Interviewer: The target is a PqqD family chaperone from lasso peptide biosynthesis in Actinomycetes: MIVRLRSTVTIADTEDGVVLLDRRTGRYFQLNVTGSQILRTLLDGSTIDAAVTALTASHGIGQDRARADVGKLIDRLSRARLVAVS

The starting binder is a nanobody: QVQLVETGGGLVQAGGSLRLSCAASGNISRINAAGWFRQAPGKQRELVAAIIGDRVLAYADSVKGRFTISRDNTKGSVYLQMNSLKPEDTAVYYCAAALWRRELGELNYWGRGTQVTVSS

Co-folded model of the target and the binder:
Amino acid sequence: MIVRLRSTVTIADTEDGVVLLDRRTGRYFQLNVTGSQILRTLLDGSTIDAAVTALTASHGIGQDRARADVGKLIDRLSRARLVAVS
Amino acid sequence: QVQLVETGGGLVQAGGSLRLSCAASGNISRINAAGWFRQAPGKQRELVAAIIGDRVLAYADSVKGRFTISRDNTKGSVYLQMNSLKPEDTAVYYCAAALWRRELGELNYWGRGTQVTVSS
């Protein structure tokens, strides 16, 4: 499973995290630090399982909670048409 | 209903400058996120620049180094300073904005647009 930005989406780094902006629609999503880490891991080509493992290691949270957070983020970004999942 | 109002468009010679302004009409005075879009005859509308808070999110490649998006924190207005204008910059320029802070947002308030014409 691969997560990619849609072609019209620009990624901008800010001090507080990442902002995704769709240049065509004007839709945007402001990610916090945790969400930014998840997204960067996935965009580097890592699997969802790898992103979950990195999140549990980084933040000391359980694997079930980390998996739910990663899945929820991917679902929200996909529904907003900011990422594509293949 | 909130309406965005663009000002500052007009006719200018190539190499010149214009400053576009955008403010919300009605009771809502603050713009949280904003963008400038433009549409030239026969072309699709394109994003020129976008800002959220005080942070620039994007510039179109064709305007980098020449255009600057900014905002006045006191007034809540959004500006586009356009320098070194070229005939290719001729278009209707639209302000688009989101008025409240949201994790997921959309520039869903749009002005009627202002014509910018750059003569050679």

How does it sit?

Designer: Its CDR3 loop pairs backbone to backbone with the target strand at Gly26, Tyr28 and Gln30, while CDR2 rests against target Thr14, Val19 and Leu21. Numbering is sequential along each chain. All structures and binding outcomes here are computed, not measured.

Interviewer: The first trial changes binder Arg55 to Leu and Gly105 to Trp. Arg55 touches target Thr14, and Gly105 pairs with target Tyr28. Could this weaken binding?

Designer: Yes, it likely weakens it greatly. No reliable pose emerges, and either mutation could be responsible.

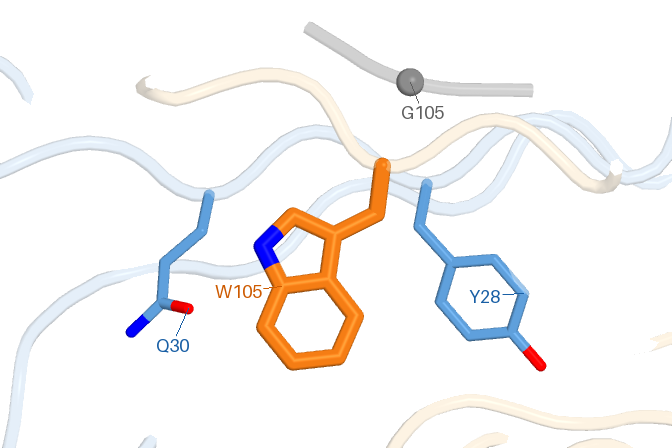
Gly105 to Trp near target Tyr28 and Gln30, with old side chains gray, new ones orange and target residues blue. The close-ups each come from a single predicted structure, whose polar contacts are dashed; the text follows the consensus of the predictions, so the two can differ.

Interviewer: Take Asn32 to Glu and Leu107 to Met. Asn32 grazes target Tyr28, and Leu107 pairs with and lies against target Gly26. Does the binder hold on as well?

Designer: Yes, and better, by prediction. Glu32 brushes target Tyr28 and Gln30, and Met107 keeps the old contacts, which leaves the gain unexplained. This becomes the parent, the best design so far, on which later mutations build.

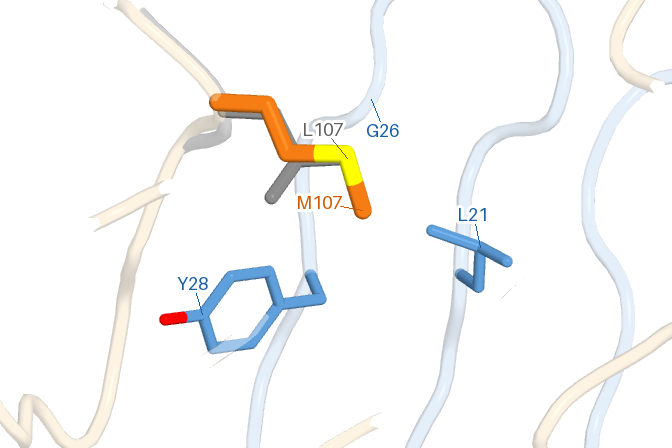
Leu107 to Met near target Leu21, Gly26 and Tyr28.

Interviewer: Leu57 covers target Ala12, Val19 and Leu21, and Arg102 makes a backbone hydrogen bond to target Gln30. With Leu57 to Val and Arg102 to Ile, would binding strengthen?

Designer: No, it is predicted to weaken sharply, with no dependable pose. Valine may fall short of that hydrophobic patch, or isoleucine may disturb the loop.

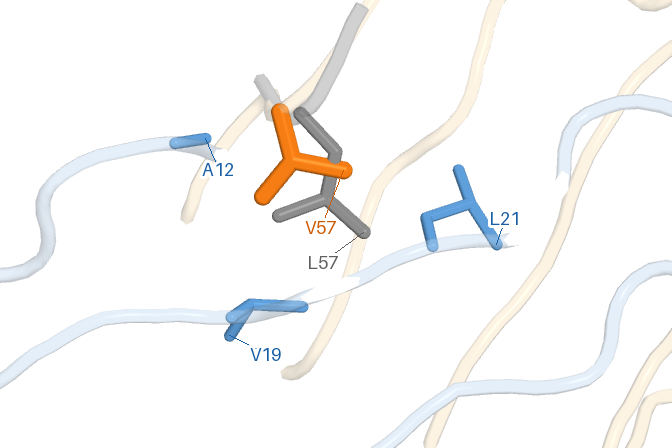
Leu57 to Val near target Ala12, Val19 and Leu21.

Interviewer: Leu104 nestles among target Arg27, Phe29 and Ala80. Is Leu104 to Ser, with Gly105 to Phe at the Tyr28 pairing, a downgrade?

Designer: Yes, a large predicted downgrade, without a credible pose. Small, polar serine probably cannot fill leucine's place, though phenylalanine may contribute.

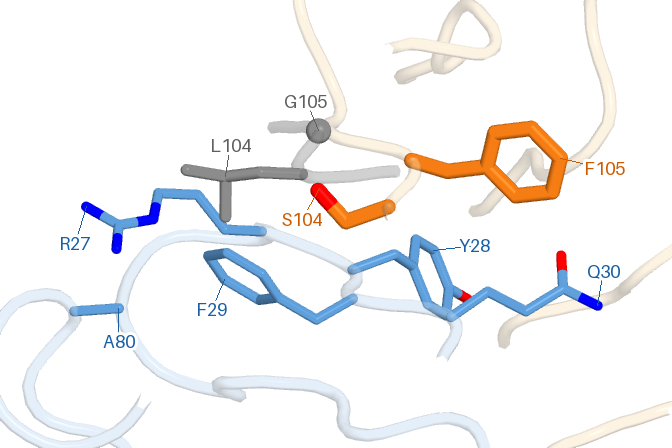
Leu104 to Ser and Gly105 to Phe near target Arg27, Tyr28, Phe29 and Ala80.

Interviewer: Ala58 just reaches target Leu21. Would Ala58 to Gln with Gly105 to Tyr bind better or worse than the parent?

Designer: Much worse, as modelled. Tyr105 keeps the pairing and meets target Phe29, while Gln58 makes only glancing contacts. Binder Arg102 and Glu103 lose their backbone bonds to target Gln30, which may outweigh the contacts gained elsewhere.

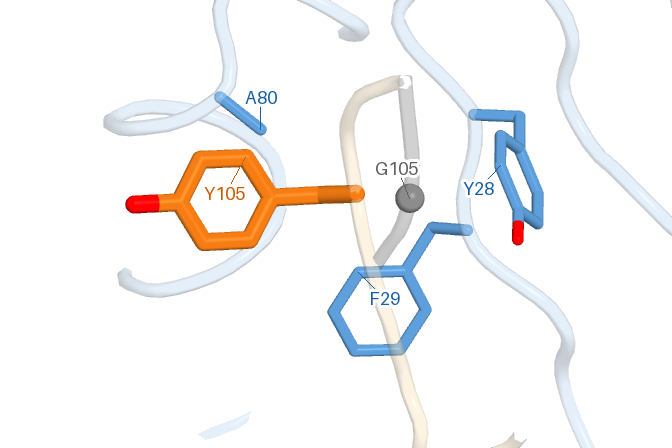
Gly105 to Tyr near target Tyr28, Phe29 and Ala80.

Interviewer: Consider Leu57 to Pro at the hydrophobic patch, Arg101 to Ile and Gly105 to Glu. Arg101 only skims target Gln30. Stronger or weaker?

Designer: Far weaker, the prediction says, and the pose is uncertain. Proline could distort the CDR2 strand, but no mutation is isolated.

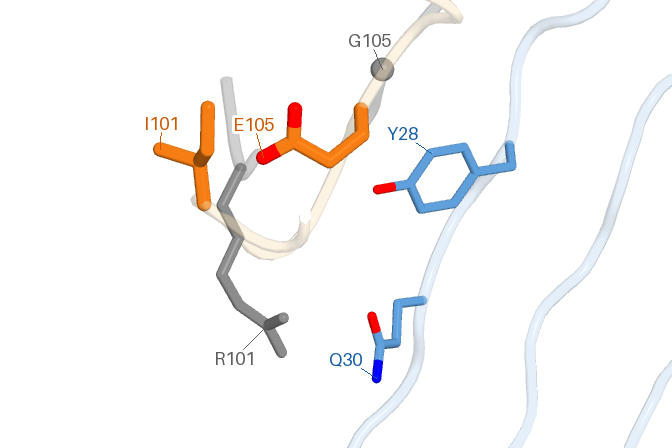
Gly105 to Glu and Arg101 to Ile near target Tyr28 and Gln30.

Interviewer: Arg55 now also bonds to the backbone of target Asp13, and Met107 pairs with target Gly26. Could Arg55 to Tyr, Gly105 to Leu and Met107 to Phe weaken the interaction?

Designer: Yes, probably by a lot. No convincing pose forms, perhaps because the added bulk crowds the paired strands.

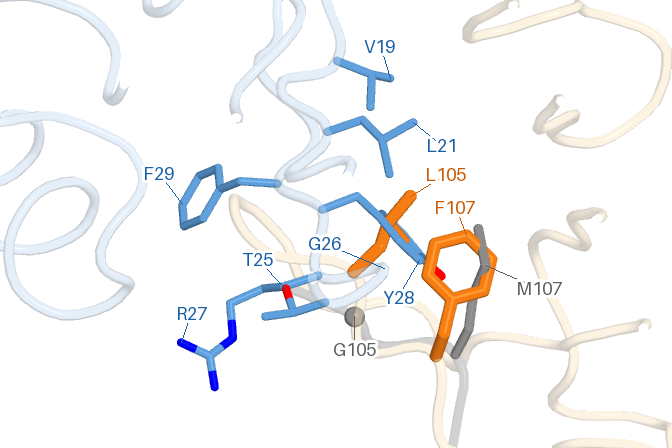
Gly105 to Leu and Met107 to Phe, overlaid on the parent's pose, near target Gly26, Arg27 and Tyr28.

Interviewer: Ile52 leans on target Tyr28 and Gln30. With Ile52 to Phe and Gly105 to Ala, does the binder hold on as well?

Designer: No, its predicted hold is far poorer. Yet Phe52 adds target Val19, and Ala105 keeps the pairing while touching target Tyr28. The contacts do not explain the drop.

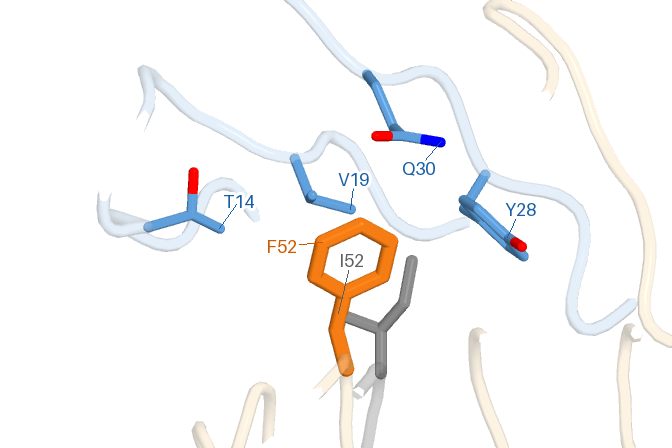
Ile52 to Phe near target Val19, Tyr28 and Gln30.

Interviewer: Glu103 lies on target Phe29, pairs with Gln30 and forms a salt bridge to Arg76. Would Glu103 to Met with Gly105 to Tyr strengthen binding?

Designer: No, expected binding falls steeply, with no trustworthy pose. Neutral methionine cannot form that salt bridge, though Tyr105 may also be at fault.

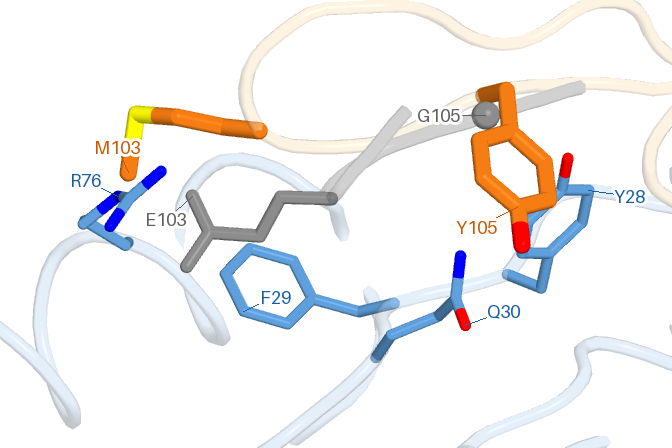
Glu103 to Met and Gly105 to Tyr, overlaid on the parent's pose, near target Tyr28, Phe29 and Arg76.

Interviewer: Ala33 sits against target Tyr28. Is Ala33 to Pro, with Leu104 to Ile beside target Phe29, a downgrade?

Designer: Yes, a severe one by prediction, leaving no clear pose. Both mutations constrain the backbone, which may spoil the fit.

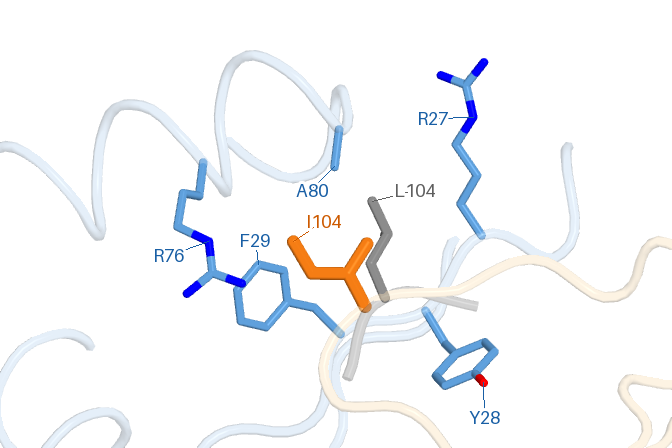
Leu104 to Ile near target Arg27, Phe29 and Ala80.

Interviewer: Val56 has no lasting target contact, while Glu106 touches and forms a salt bridge with target Arg27. Is Val56 to Thr with Glu106 to Gln better or worse?

Designer: Better, as computed, making this the new parent. Thr56 still has no steady contact. Gln106 stays against target Arg27 and hydrogen bonds to the backbone of target Thr25. Its amide can donate that bond, which may compensate for the salt bridge, though the credit cannot be separated.

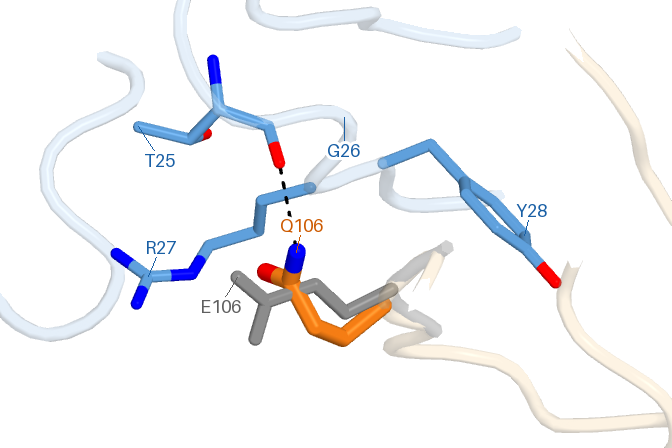
Glu106 to Gln near target Thr25 and Arg27.

Interviewer: Take Ala33 to Phe, against target Tyr28, and Arg102 to Asp, at the bond to target Gln30. Stronger or weaker?

Designer: Predicted to be much weaker, with no settled pose. The ring may not fit in alanine's space, or the loop may need its arginine.

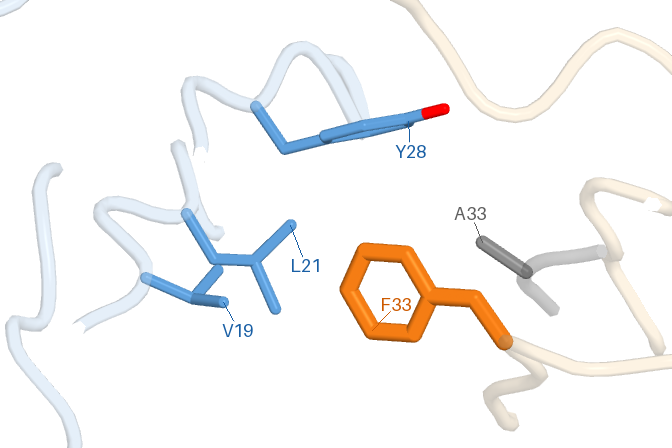
Ala33 to Phe near target Val19, Leu21 and Tyr28.

Interviewer: Ala50 grazes target Leu21. Could Ala50 to Ile, with Glu103 to Gly at the salt bridge to target Arg76, weaken binding?

Designer: Yes, it likely weakens it greatly. The binder shifts, with Ile50 brushing target Tyr28 and Gly103 scarcely reaching target Arg76. Losing glutamate's packing, pairing and salt bridge is a plausible cause.

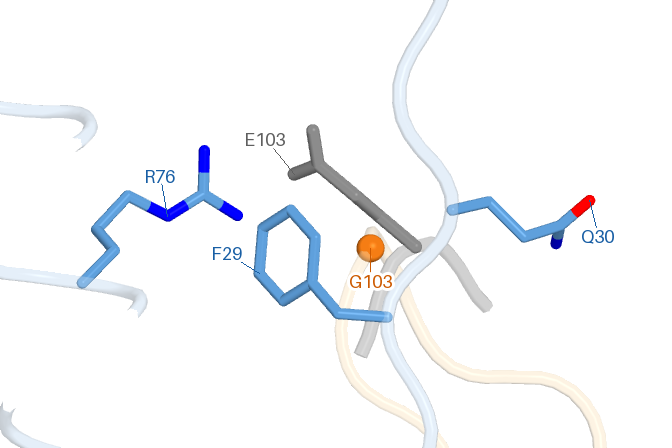
Glu103 to Gly near target Phe29, Gln30 and Arg76.

Interviewer: Arg102, Leu104 and Met107 meet the target strand at Gln30, Phe29 and Gly26. With Arg102 to Glu, Leu104 to Ile and Met107 to Ile, does the grip last?

Designer: No, the modelled grip is far weaker and the pose unreliable. Together these may reshape the pairing loop.

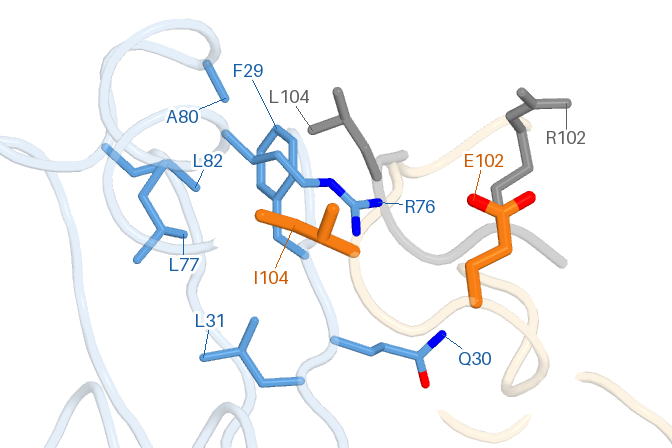
Leu104 to Ile and Arg102 to Glu near target Phe29, Gln30, Arg76 and Ala80.

Interviewer: Would Arg102 to Gly and Met107 to Leu, at those same bonds to target Gln30 and Gly26, strengthen binding?

Designer: No, it should weaken drastically, and no firm pose appears. The starting design accommodates Leu107, so suspicion falls on glycine, which may loosen the loop.

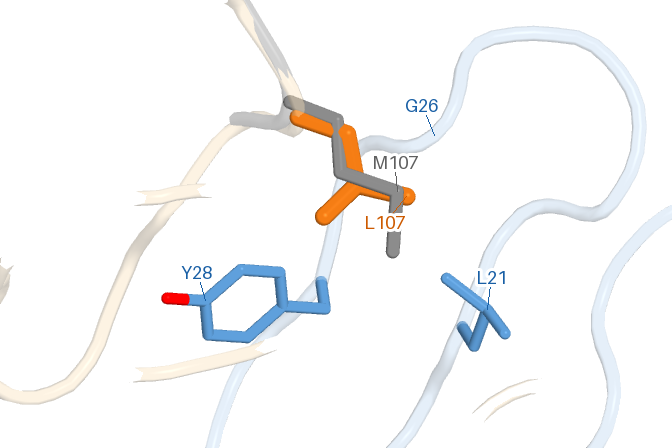
Met107 to Leu near target Leu21, Gly26 and Tyr28.

Interviewer: Is Leu104 to Val, beside target Phe29, with Gln106 to Ile, at the bond to target Thr25, a downgrade?

Designer: Yes, a major predicted downgrade. Val104 keeps leucine's neighbors and Ile106 still touches target Arg27, but the Thr25 bond disappears, as does binder Arg102's bond to target Gln30. Those losses may explain it.

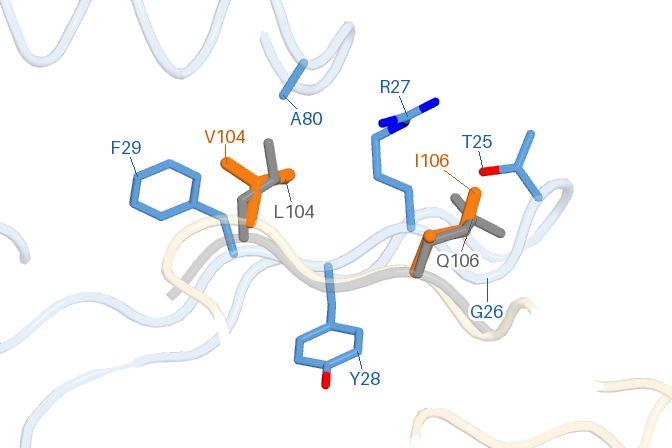
Leu104 to Val and Gln106 to Ile near target Thr25, Arg27, Phe29 and Ala80.

Interviewer: Glu32 brushes target Tyr28 and Gln30, Ala58 grazes target Leu21, and Gly105 pairs with target Tyr28. Is Glu32 to Tyr, Ala58 to Ile and Gly105 to Asp better or worse?

Designer: Better, by prediction, so it becomes the parent. Tyr32 rests on target Tyr28 and Gln30, hydrogen bonding to the latter. Ile58 covers target Ala12 and Leu21, and Asp105 keeps the pairing while touching target Tyr28. Some CDR2 contacts lapse, but framework Arg45 and Leu47 bond to the backbone of target Arg24 and Arg23. Fuller packing probably helps, and position 105 evidently need not be glycine.

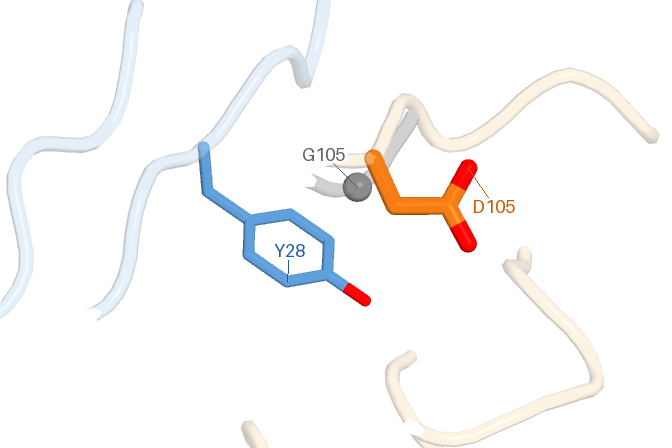
Gly105 to Asp near target Tyr28.

Interviewer: Tyr32 holds target Tyr28 and Gln30, Thr56 now touches target Thr14, and Leu104 keeps its niche. With Tyr32 to Arg, Thr56 to Ser and Leu104 to Ile, stronger or weaker?

Designer: Much weaker, as predicted. Ser56 gains a bond to target Gln30, but Arg32 only skims target Tyr28, Ile104 loses target Phe29 and Ala80, and framework contacts with target Arg23 vanish. The lost packing likely matters.

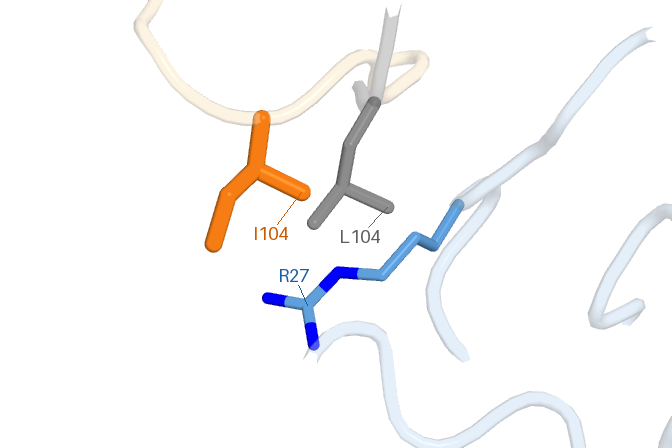
Leu104 to Ile near target Arg27, with the parent overlaid on the new pose.

Interviewer: Which design is best overall?

Designer: The one carrying Tyr32, Thr56, Ile58, Asp105, Gln106 and Met107. It has a confidently modelled interface and far better predicted binding than the start.

Its sequence is: QVQLVETGGGLVQAGGSLRLSCAASGNISRIYAAGWFRQAPGKQRELVAAIIGDRTLIYADSVKGRFTISRDNTKGSVYLQMNSLKPEDTAVYYCAAALWRRELDQMNYWGRGTQVTVSS

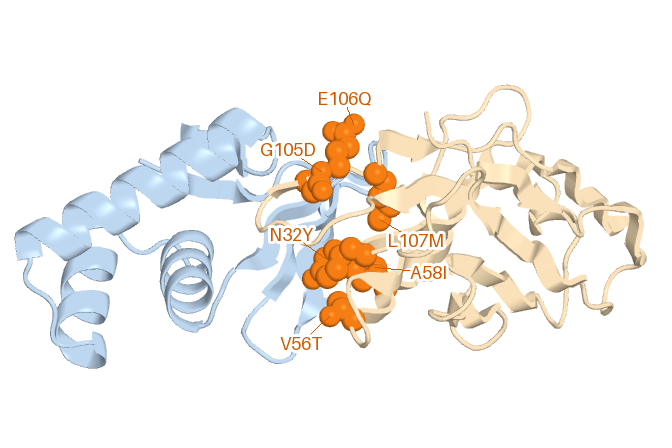
The final complex, with the target pale blue, the binder pale orange and side chains that differ from the start as orange spheres.

Interviewer: What does this target want from a binder?

Designer: The predictions favor CDR3 backbone pairing with target Gly26, Tyr28 and Gln30. Along that loop, they favor keeping Arg102, an acidic residue at 103 for target Arg76, leucine at 104 against target Phe29 and Ala80, a polar side chain at 106 for target Arg27, and an unbranched hydrophobic one at 107. Around it, they favor an aromatic at 32 and small Ala33 against target Tyr28, with hydrophobic Ile52 and Ile58 over target Ala12, Val19 and Leu21.

They disfavor proline at 33 or 57, replacing 102, 103 or 104, and bulky hydrophobic residues at 105, where glycine and aspartate both fit. Since the mutations always come in groups, each single preference remains an inference.